# An antibody Fv against Mini-ribonuclease 3

The starting design was an antibody Fv set against a largely helical face of Mini-ribonuclease 3 from Bacillales. All structures and outcomes here are computed, and no affinity measurement supports them.

Target sequence: MSGPFNLESAWFPYEPSKPARLLSPLVLAYAGDAIYEVAVRQYLISLPNLRPNHLHRTATGLVSAKAQSTILAYLEPKLTDEEKDVARQGRNAKSGTIPKNADVLEYRHATAFECLIGHLYYTGQQARIRELVDSSIQFMMNRPK

Starting design: VH: QVQLVQSGAEVKKPGSSVKVSCKASGGTLSNSVVSWVRQAPGQGLEWMGWIGFLTGVPNYAQKFQGRVIITADESSNTAYMELNSLKSEDTAVYYCAKRRYRTVSTSGGPGIGGFDIWGQGTMVTVSS VL: DIVLTQTPLSLPVSLGDQASISCRSSQSIDLSNPFNEFHWYLQKPGQSPKLLIYKVSNRYSGVPDRFSGSGSGTDFTLKISRVEAEDLGVYFCSQDTPNNLVTFGAGTKLELK

Co-folded model of the target and the binder:
Amino acid sequence: MSGPFNLESAWFPYEPSKPARLLSPLVLAYAGDAIYEVAVRQYLISLPNLRPNHLHRTATGLVSAKAQSTILAYLEPKLTDEEKDVARQGRNAKSGTIPKNADVLEYRHATAFECLIGHLYYTGQQARIRELVDSSIQFMMNRPK
Amino acid sequence: QVQLVQSGAEVKKPGSSVKVSCKASGGTLSNSVVSWVRQAPGQGLEWMGWIGFLTGVPNYAQKFQGRVIITADESSNTAYMELNSLKSEDTAVYYCAKRRYRTVSTSGGPGIGGFDIWGQGTMVTVSS
Amino acid sequence: DIVLTQTPLSLPVSLGDQASISCRSSQSIDLSNPFNEFHWYLQKPGQSPKLLIYKVSNRYSGVPDRFSGSGSGTDFTLKISRVEAEDLGVYFCSQDTPNNLVTFGAGTKLELK
Repeated sequence: MSGPFNLESAWFPYEPSKPARLLSPLVLAYAGDAIYEVAVRQYLISLPNLRPNHLHRTATGLVSAKAQSTILAYLEPKLTDEEKDVARQGRNAKSGTIPKNADVLEYRHATAFECLIGHLYYTGQQARIRELVDSSIQFMMNRPK
Repeated sequence: QVQLVQSGAEVKKPGSSVKVSCKASGGTLSNSVVSWVRQAPGQGLEWMGWIGFLTGVPNYAQKFQGRVIITADESSNTAYMELNSLKSEDTAVYYCAKRRYRTVSTSGGPGIGGFDIWGQGTMVTVSS
Repeated sequence: DIVLTQTPLSLPVSLGDQASISCRSSQSIDLSNPFNEFHWYLQKPGQSPKLLIYKVSNRYSGVPDRFSGSGSGTDFTLKISRVEAEDLGVYFCSQDTPNNLVTFGAGTKLELK
């Protein structure tokens, strides 16, 4: 039987073209967006209801900019100083355009959260990603109201 | 070492508002979460809410929802708590306290929890 | 909300006594979740509260080894092996869990007989 999944060696042999510390916050957020989405989808597929409409609606409630902003506020008291510094770089990063109709703070917080996830990924901190993501999913699924 | 210095004591009339400041010296609040905790004379501690300087999104105890506004100003290294529609039972000492999750622990955990630094307290007296 | 019930509310002691303070939570606190936290604070007369024990059993910097914390689930205990004069004051337990935010116990006043 296979051992634990290893993201760096298991599927794709594509190393970043720069050391992780030289990847921009927006590049880290670009990767973190996908990594978090994979985790969310894997979680939802572990549950009984696999209807496509249900999966789509539930995933949107976990991966939207509003959801990620709520998650970042929830995580903030439990982040390390390094993690907060990285999230701040994502929050402060200037993207060319914010989607029309997007809440500016929600968009910036979502970018901060994704930047944090991307950073942890490219620095090999996979156990920390699992801890933060699992806590975030459980929080969002069990919120009052 | 970070120190939290609060604004001075205030005397207020019922129905008015008070805004208490909490400024850090000897370090930055940029990586901090600041809580507001009050203590009525002779009573216990009552948590009001917190705010982190990363998101600036407050979280309030349900009792104070709708009456309290907690804000963070990273540029001035200051947190604020505003309490509206004051009543005599709001007479208390108001504390700010900060929390910082650290990766180093001598006790085998991932870091220190709880509120490790407290301000000196601000007495707010509500009387006619 | 999680309600923390401290007993006793007043604990008269002589110097050198052992002291034990109980804190009971209205809901189980699952400590296998690293985001669920339980702490003890001491407020000496005329002072701000100070962190005493964090995450159930860890002494904060400068806290003497005569203080120990323990517990799990709904039952938590703070013990002082030999009470000294500087230990007098009010002890508060506190919980910090994601869905219930922060709550404090009502306090236990440790005072001389």

The prefixes H: and L: mark the binder's heavy and light chains, and unprefixed residues belong to the target. Numbering runs sequentially along each chain and follows no antibody scheme.

In the starting model, CDR-H2 lay against the target between L72 and R91, with H:F53, H:L54 and H:T55 all hydrogen-bonding to E76. CDR-H1 met D81, K84, D85 and R88, while the framework residue H:E74 formed salt bridges with R88 and R91. H:V33, H:W50 and H:R99 gathered around P77. From the light chain, L:F35 nestled among L75, K78, E131, L132 and S135, and L:E37 and L:D96 paired with K78.

Each round tested a substitution on the best design so far, called the baseline.

## Round 1: H:Y101->Q

The tyrosine at H:101, in CDR-H3, only grazed L79 and D81. With glutamine in its place, computed binding went up, and this variant became the baseline. H:Q101 packed against D81 and hydrogen-bonded to it. A flexible amide can donate a hydrogen bond to a carboxylate from many angles, so it probably reached a partner that the rigid ring had served poorly.

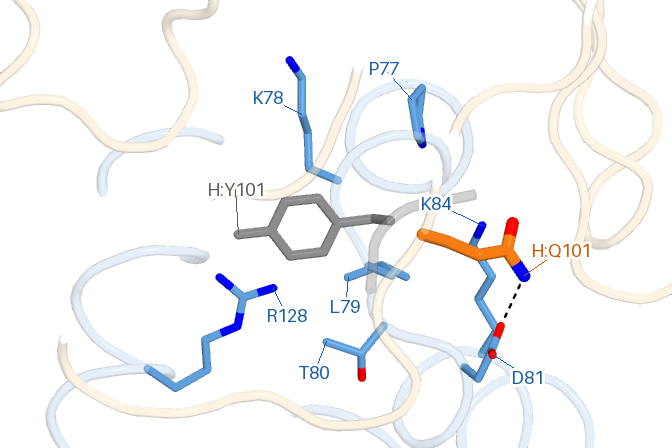
H:Y101->Q near L79, D81 and K84, with the old side chain gray, the new one orange and target residues blue. In every panel, a dashed line is a polar contact in that particular model; the text goes by what most predictions agree on, which may be fewer bonds.

## Round 2: H:N31->S

H:N31 in CDR-H1 hydrogen-bonded to D85 and R88, packed on K84 and made a backbone hydrogen bond to that lysine. Serine was predicted to be severely damaging, and the baseline stood. The K84 contacts survived, but the bonds to D85 and R88 disappeared, as did the bond from H:Q101 to D81. Asparagine offers both a donor and an acceptor, suiting adjacent acidic and basic residues; serine was probably too short to bridge them.

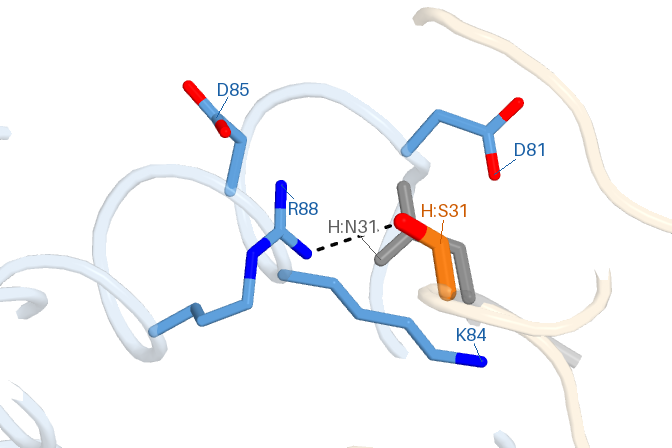
H:N31->S beside D81, K84, D85 and R88.

## Round 3: H:P110->L

This CDR-H3 proline had no lasting contact with the target. Exchanging it for leucine left computed binding essentially level, and the substitution was not kept. Leucine found no partner either, so its added hydrophobic surface apparently had nothing to cover.

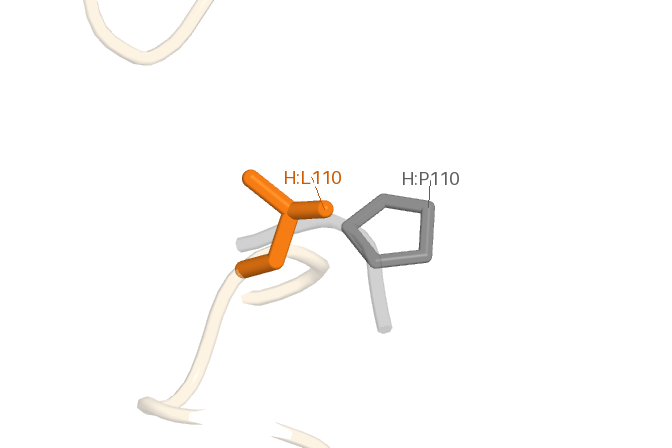
H:P110->L, with no target residue near enough to draw.

## Round 4: H:W50->T

H:W50 in CDR-H2 rested against P77. The predicted effect of threonine was negative, so tryptophan stayed. The smaller side chain hardly reached P77, and new packing of H:Q62 on P144 and L:L101 on Y74 did not compensate. Aromatic faces pair well with proline rings, and losing that pairing was the likely cost.

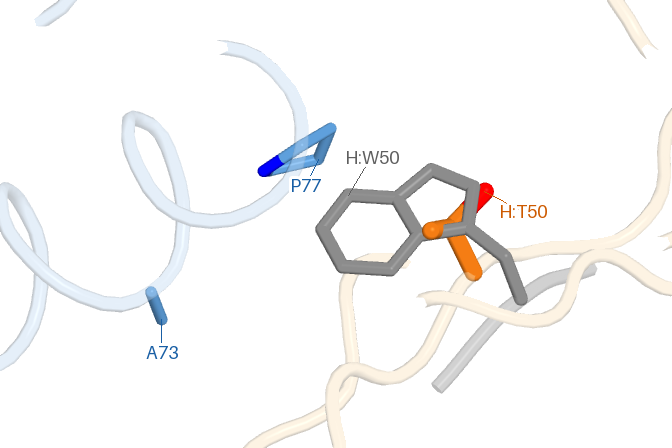
H:W50->T next to A73 and P77.

## Round 5: H:R99->K

H:R99 in CDR-H3 packed on P77 and hydrogen-bonded to its backbone, while lying close to the similarly charged K78. Lysine was predicted to be tolerated, without a gain that would change the baseline. It retained the packing and the nearby like charge but lost the hydrogen bond, which suggested that this bond contributed little.

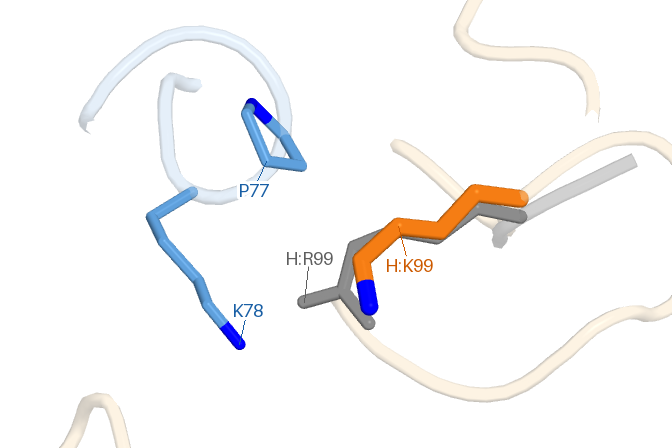
H:R99->K alongside P77 and K78.

## Round 6: H:V57->K

The valine at H:57, in CDR-H2, leaned on A73. Computed binding barely moved with lysine, which was not carried forward. Lysine still packed on A73, presumably because its aliphatic stem could stand in for valine. Elsewhere, H:L54 gained packing on R91 and H:T103 a backbone hydrogen bond with D81, to no net predicted benefit.

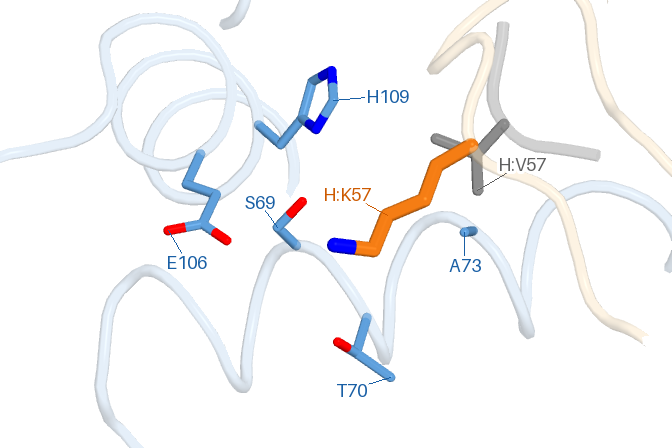
H:V57->K near S69, T70, A73, E106 and H109.

## Round 7: H:L54->K

H:L54 in CDR-H2 sat among L72, E76, A87 and R88, its backbone hydrogen-bonded to E76 and R91. Computed binding fell steeply with lysine, and the baseline was unchanged. The variant could not be placed reliably on the target, so its contacts were unknown. A plausible explanation was that lysine brought a positive charge into a partly nonpolar niche already bordered by R88 and R91.

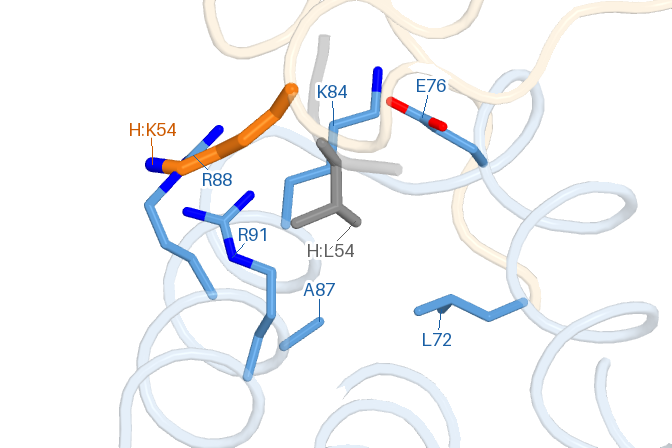
H:L54->K, laid onto the earlier design's pose, among L72, E76, A87, R88 and R91.

## Round 8: H:L54->F

The same leucine, packed against L72, E76, A87 and R88, was next exchanged for phenylalanine. This was predicted to be damaging, and leucine remained. The ring preserved the packing partners and backbone bonds and also touched R91, while H:T103 gained a backbone bond with D81. The contacts alone did not explain the decline; the niche may have fitted a branched aliphatic group better than a larger, flat ring.

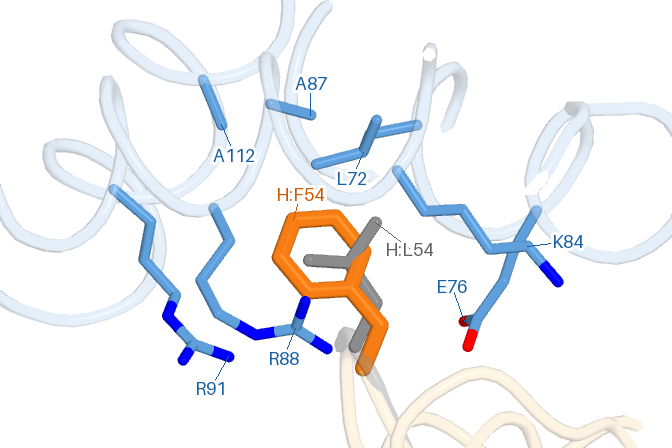
H:L54->F surrounded by L72, E76, A87, R88 and R91.

## Round 9: H:G52->K

H:G52 in CDR-H2 only brushed E76, just ahead of the residues that hydrogen-bonded to it. Lysine had a strongly negative predicted effect and was discarded. No dependable pose emerged. Although a lysine near a glutamate might look attractive, there was probably no room for a long side chain here, or the loop needed the backbone freedom of glycine.

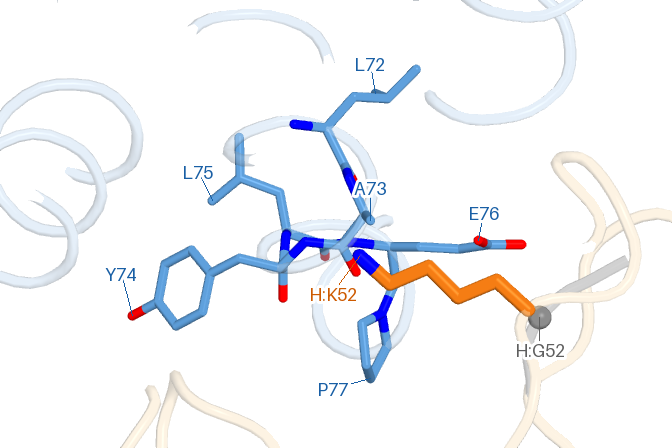
H:G52->K, laid onto the earlier design's pose, beside the target stretch from L72 to P77.

## Round 10: H:L54->Y

Tyrosine was tried in place of the leucine that lay between L72, E76, A87 and R88. Computed binding went down, leaving the baseline in place. H:Y54 hydrogen-bonded to the backbone of A87 and R88 and packed on R91, but no longer on L72. Nearby, H:S30 lost its bond to R88, and H:N31 lost its bond to D85 and its packing on K84. New packing farther away, on R128, E131 and P144, did not make up the difference. As with phenylalanine, the ring seemed too bulky, and here it appeared to unsettle CDR-H1 as well.

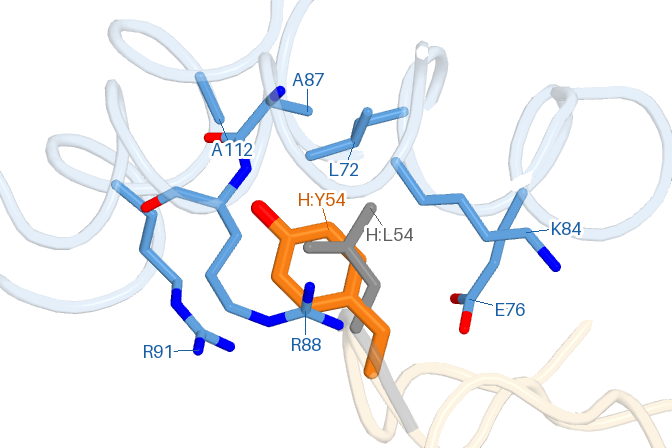
H:L54->Y amid L72, E76, K84, A87, R88 and R91.

## Round 11: H:L29->S

H:L29 in CDR-H1 made no persistent contact with the target. Serine was predicted to be advantageous and joined H:Q101 in the new baseline. It did not touch the target either, but H:T28 now packed on D81 and H:N31 gained a hydrogen bond to it, while H:L54 lost its packing on L72. The benefit was probably indirect, with the smaller residue letting CDR-H1 settle toward D81.

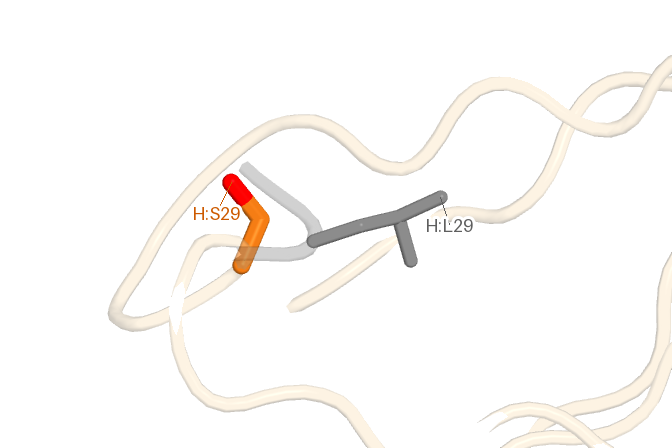
H:L29->S, with no target residue within drawing distance.

## Round 12: H:T106->S

H:T106 in CDR-H3 had no regular partner on the target. The predicted effect of serine was neutral, and threonine was retained. Serine likewise stayed clear of the target, so the deleted methyl group seemed to have no role in recognition.

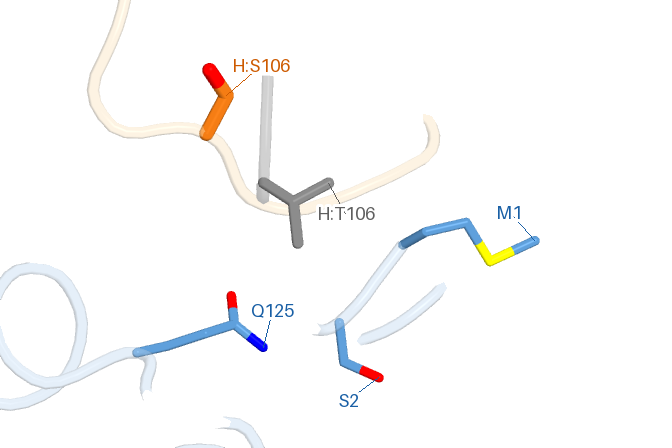
H:T106->S in the vicinity of M1, S2 and Q125.

## Round 13: H:R99->V

H:R99 still packed on P77, bonded to its backbone and lay near K78. Valine left computed binding about where it was and was not adopted. It kept the P77 packing while removing both the hydrogen bond and the like charge. H:L54, H:I112 and L:P98 gained packing on R91, K78 and Q138, respectively, and H:T55 lost packing on E76. Together with the lysine result, this suggested that touching P77 was enough and that charge mattered little here.

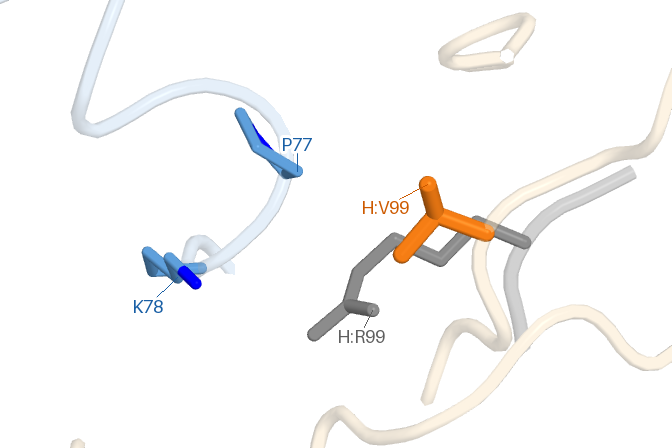
H:R99->V facing P77 and K78.

## Round 14: H:S105->P

In this baseline, H:S105 of CDR-H3 hydrogen-bonded to E83 and packed on R128. Proline lowered computed binding, so serine stayed. Both contacts gave way to packing on E82. Proline has neither a hydroxyl nor a backbone NH to offer a carboxylate, and its ring may also have redirected the loop.

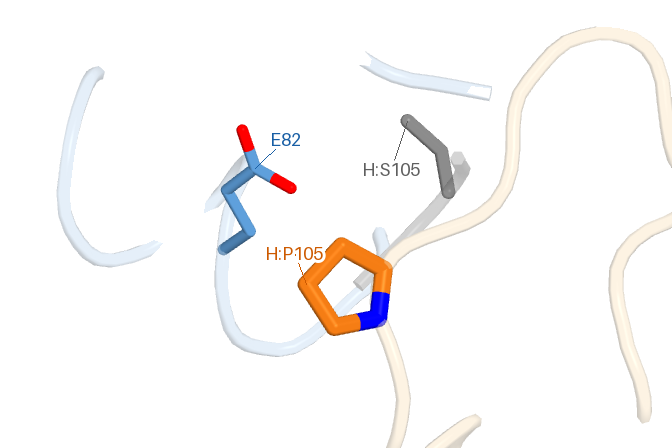
H:S105->P near E82, with the old binder laid onto the new pose.

## Round 15: H:R99->K

Lysine again replaced the arginine that packed on P77 and bonded to its backbone, now with H:S29 present. Once more it was predicted to be tolerated, and the baseline did not change. H:K99 packed on P77 without the hydrogen bond and this time was not close to K78. Packing on P77 was thus the common feature of every residue tried here.

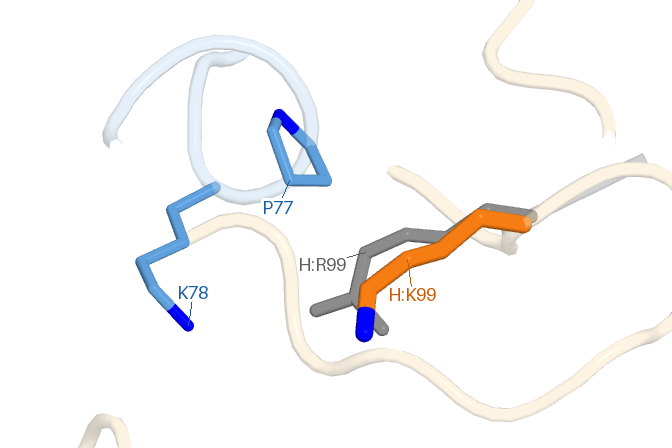
H:R99->K by P77 and K78.

## Round 16: H:T106->Q

The threonine at H:106, still without a steady target contact, was replaced by the longer glutamine. Computed binding was practically unchanged, and the substitution was set aside. Glutamine skimmed M1, T80, E83, Q125, R128 and E131. H:S105 gained a backbone bond to E82 and packing on E83, and H:G108 a backbone bond to E131. These additions brought no predicted advantage, perhaps because exposed polar contacts largely replace bonds to water.

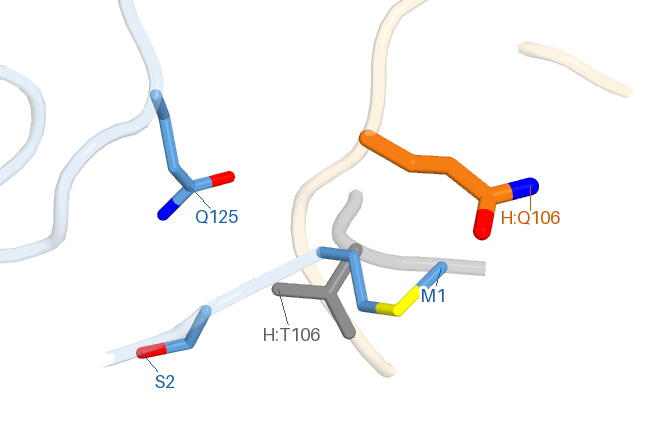
H:T106->Q near M1, S2 and Q125.

## The resulting design

The best design overall carried H:L29->S + H:Y101->Q.

Final design: VH: QVQLVQSGAEVKKPGSSVKVSCKASGGTSSNSVVSWVRQAPGQGLEWMGWIGFLTGVPNYAQKFQGRVIITADESSNTAYMELNSLKSEDTAVYYCAKRRQRTVSTSGGPGIGGFDIWGQGTMVTVSS VL: DIVLTQTPLSLPVSLGDQASISCRSSQSIDLSNPFNEFHWYLQKPGQSPKLLIYKVSNRYSGVPDRFSGSGSGTDFTLKISRVEAEDLGVYFCSQDTPNNLVTFGAGTKLELK

Its computed binding was far above that of the start, and its interface was modelled with confidence. D81 had become a hub, hydrogen-bonded by H:T28, H:N31 and H:Q101 and, backbone to backbone, by H:R102 and H:T103. The light chain still packed through L:P34, L:F35 and L:P98, although its salt bridges to K78 were no longer seen.

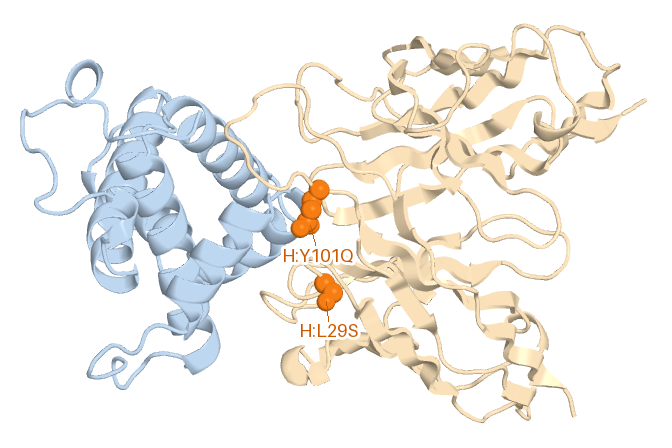
The whole final complex, with the target pale blue, the binder pale orange and the side chains that differ from the start as orange spheres.

## What the target wanted from a binder

The predictions favored neutral hydrogen-bonding groups along the charged helix from D81 to R88: asparagine at H:31, glutamine at H:101 and serine at H:105. Serine at H:29 was preferred to leucine, apparently for its effect on the loop.

Around E76 and P77, they favored a close fit, with glycine at H:52, leucine at H:54 and the broad ring of tryptophan at H:50. The bonds from H:T55 to E76, the H:E74 salt bridges and the L:F35 packing persisted, but those positions were never varied. H:57, H:99, H:106 and H:110 accepted the alternatives tried without predicted gain.

The computed outcomes argued against lysine at H:52 or H:54, aromatic rings at H:54, shorter side chains at H:31 or H:50, and proline at H:105. They also showed that added contacts alone were a poor guide to predicted binding.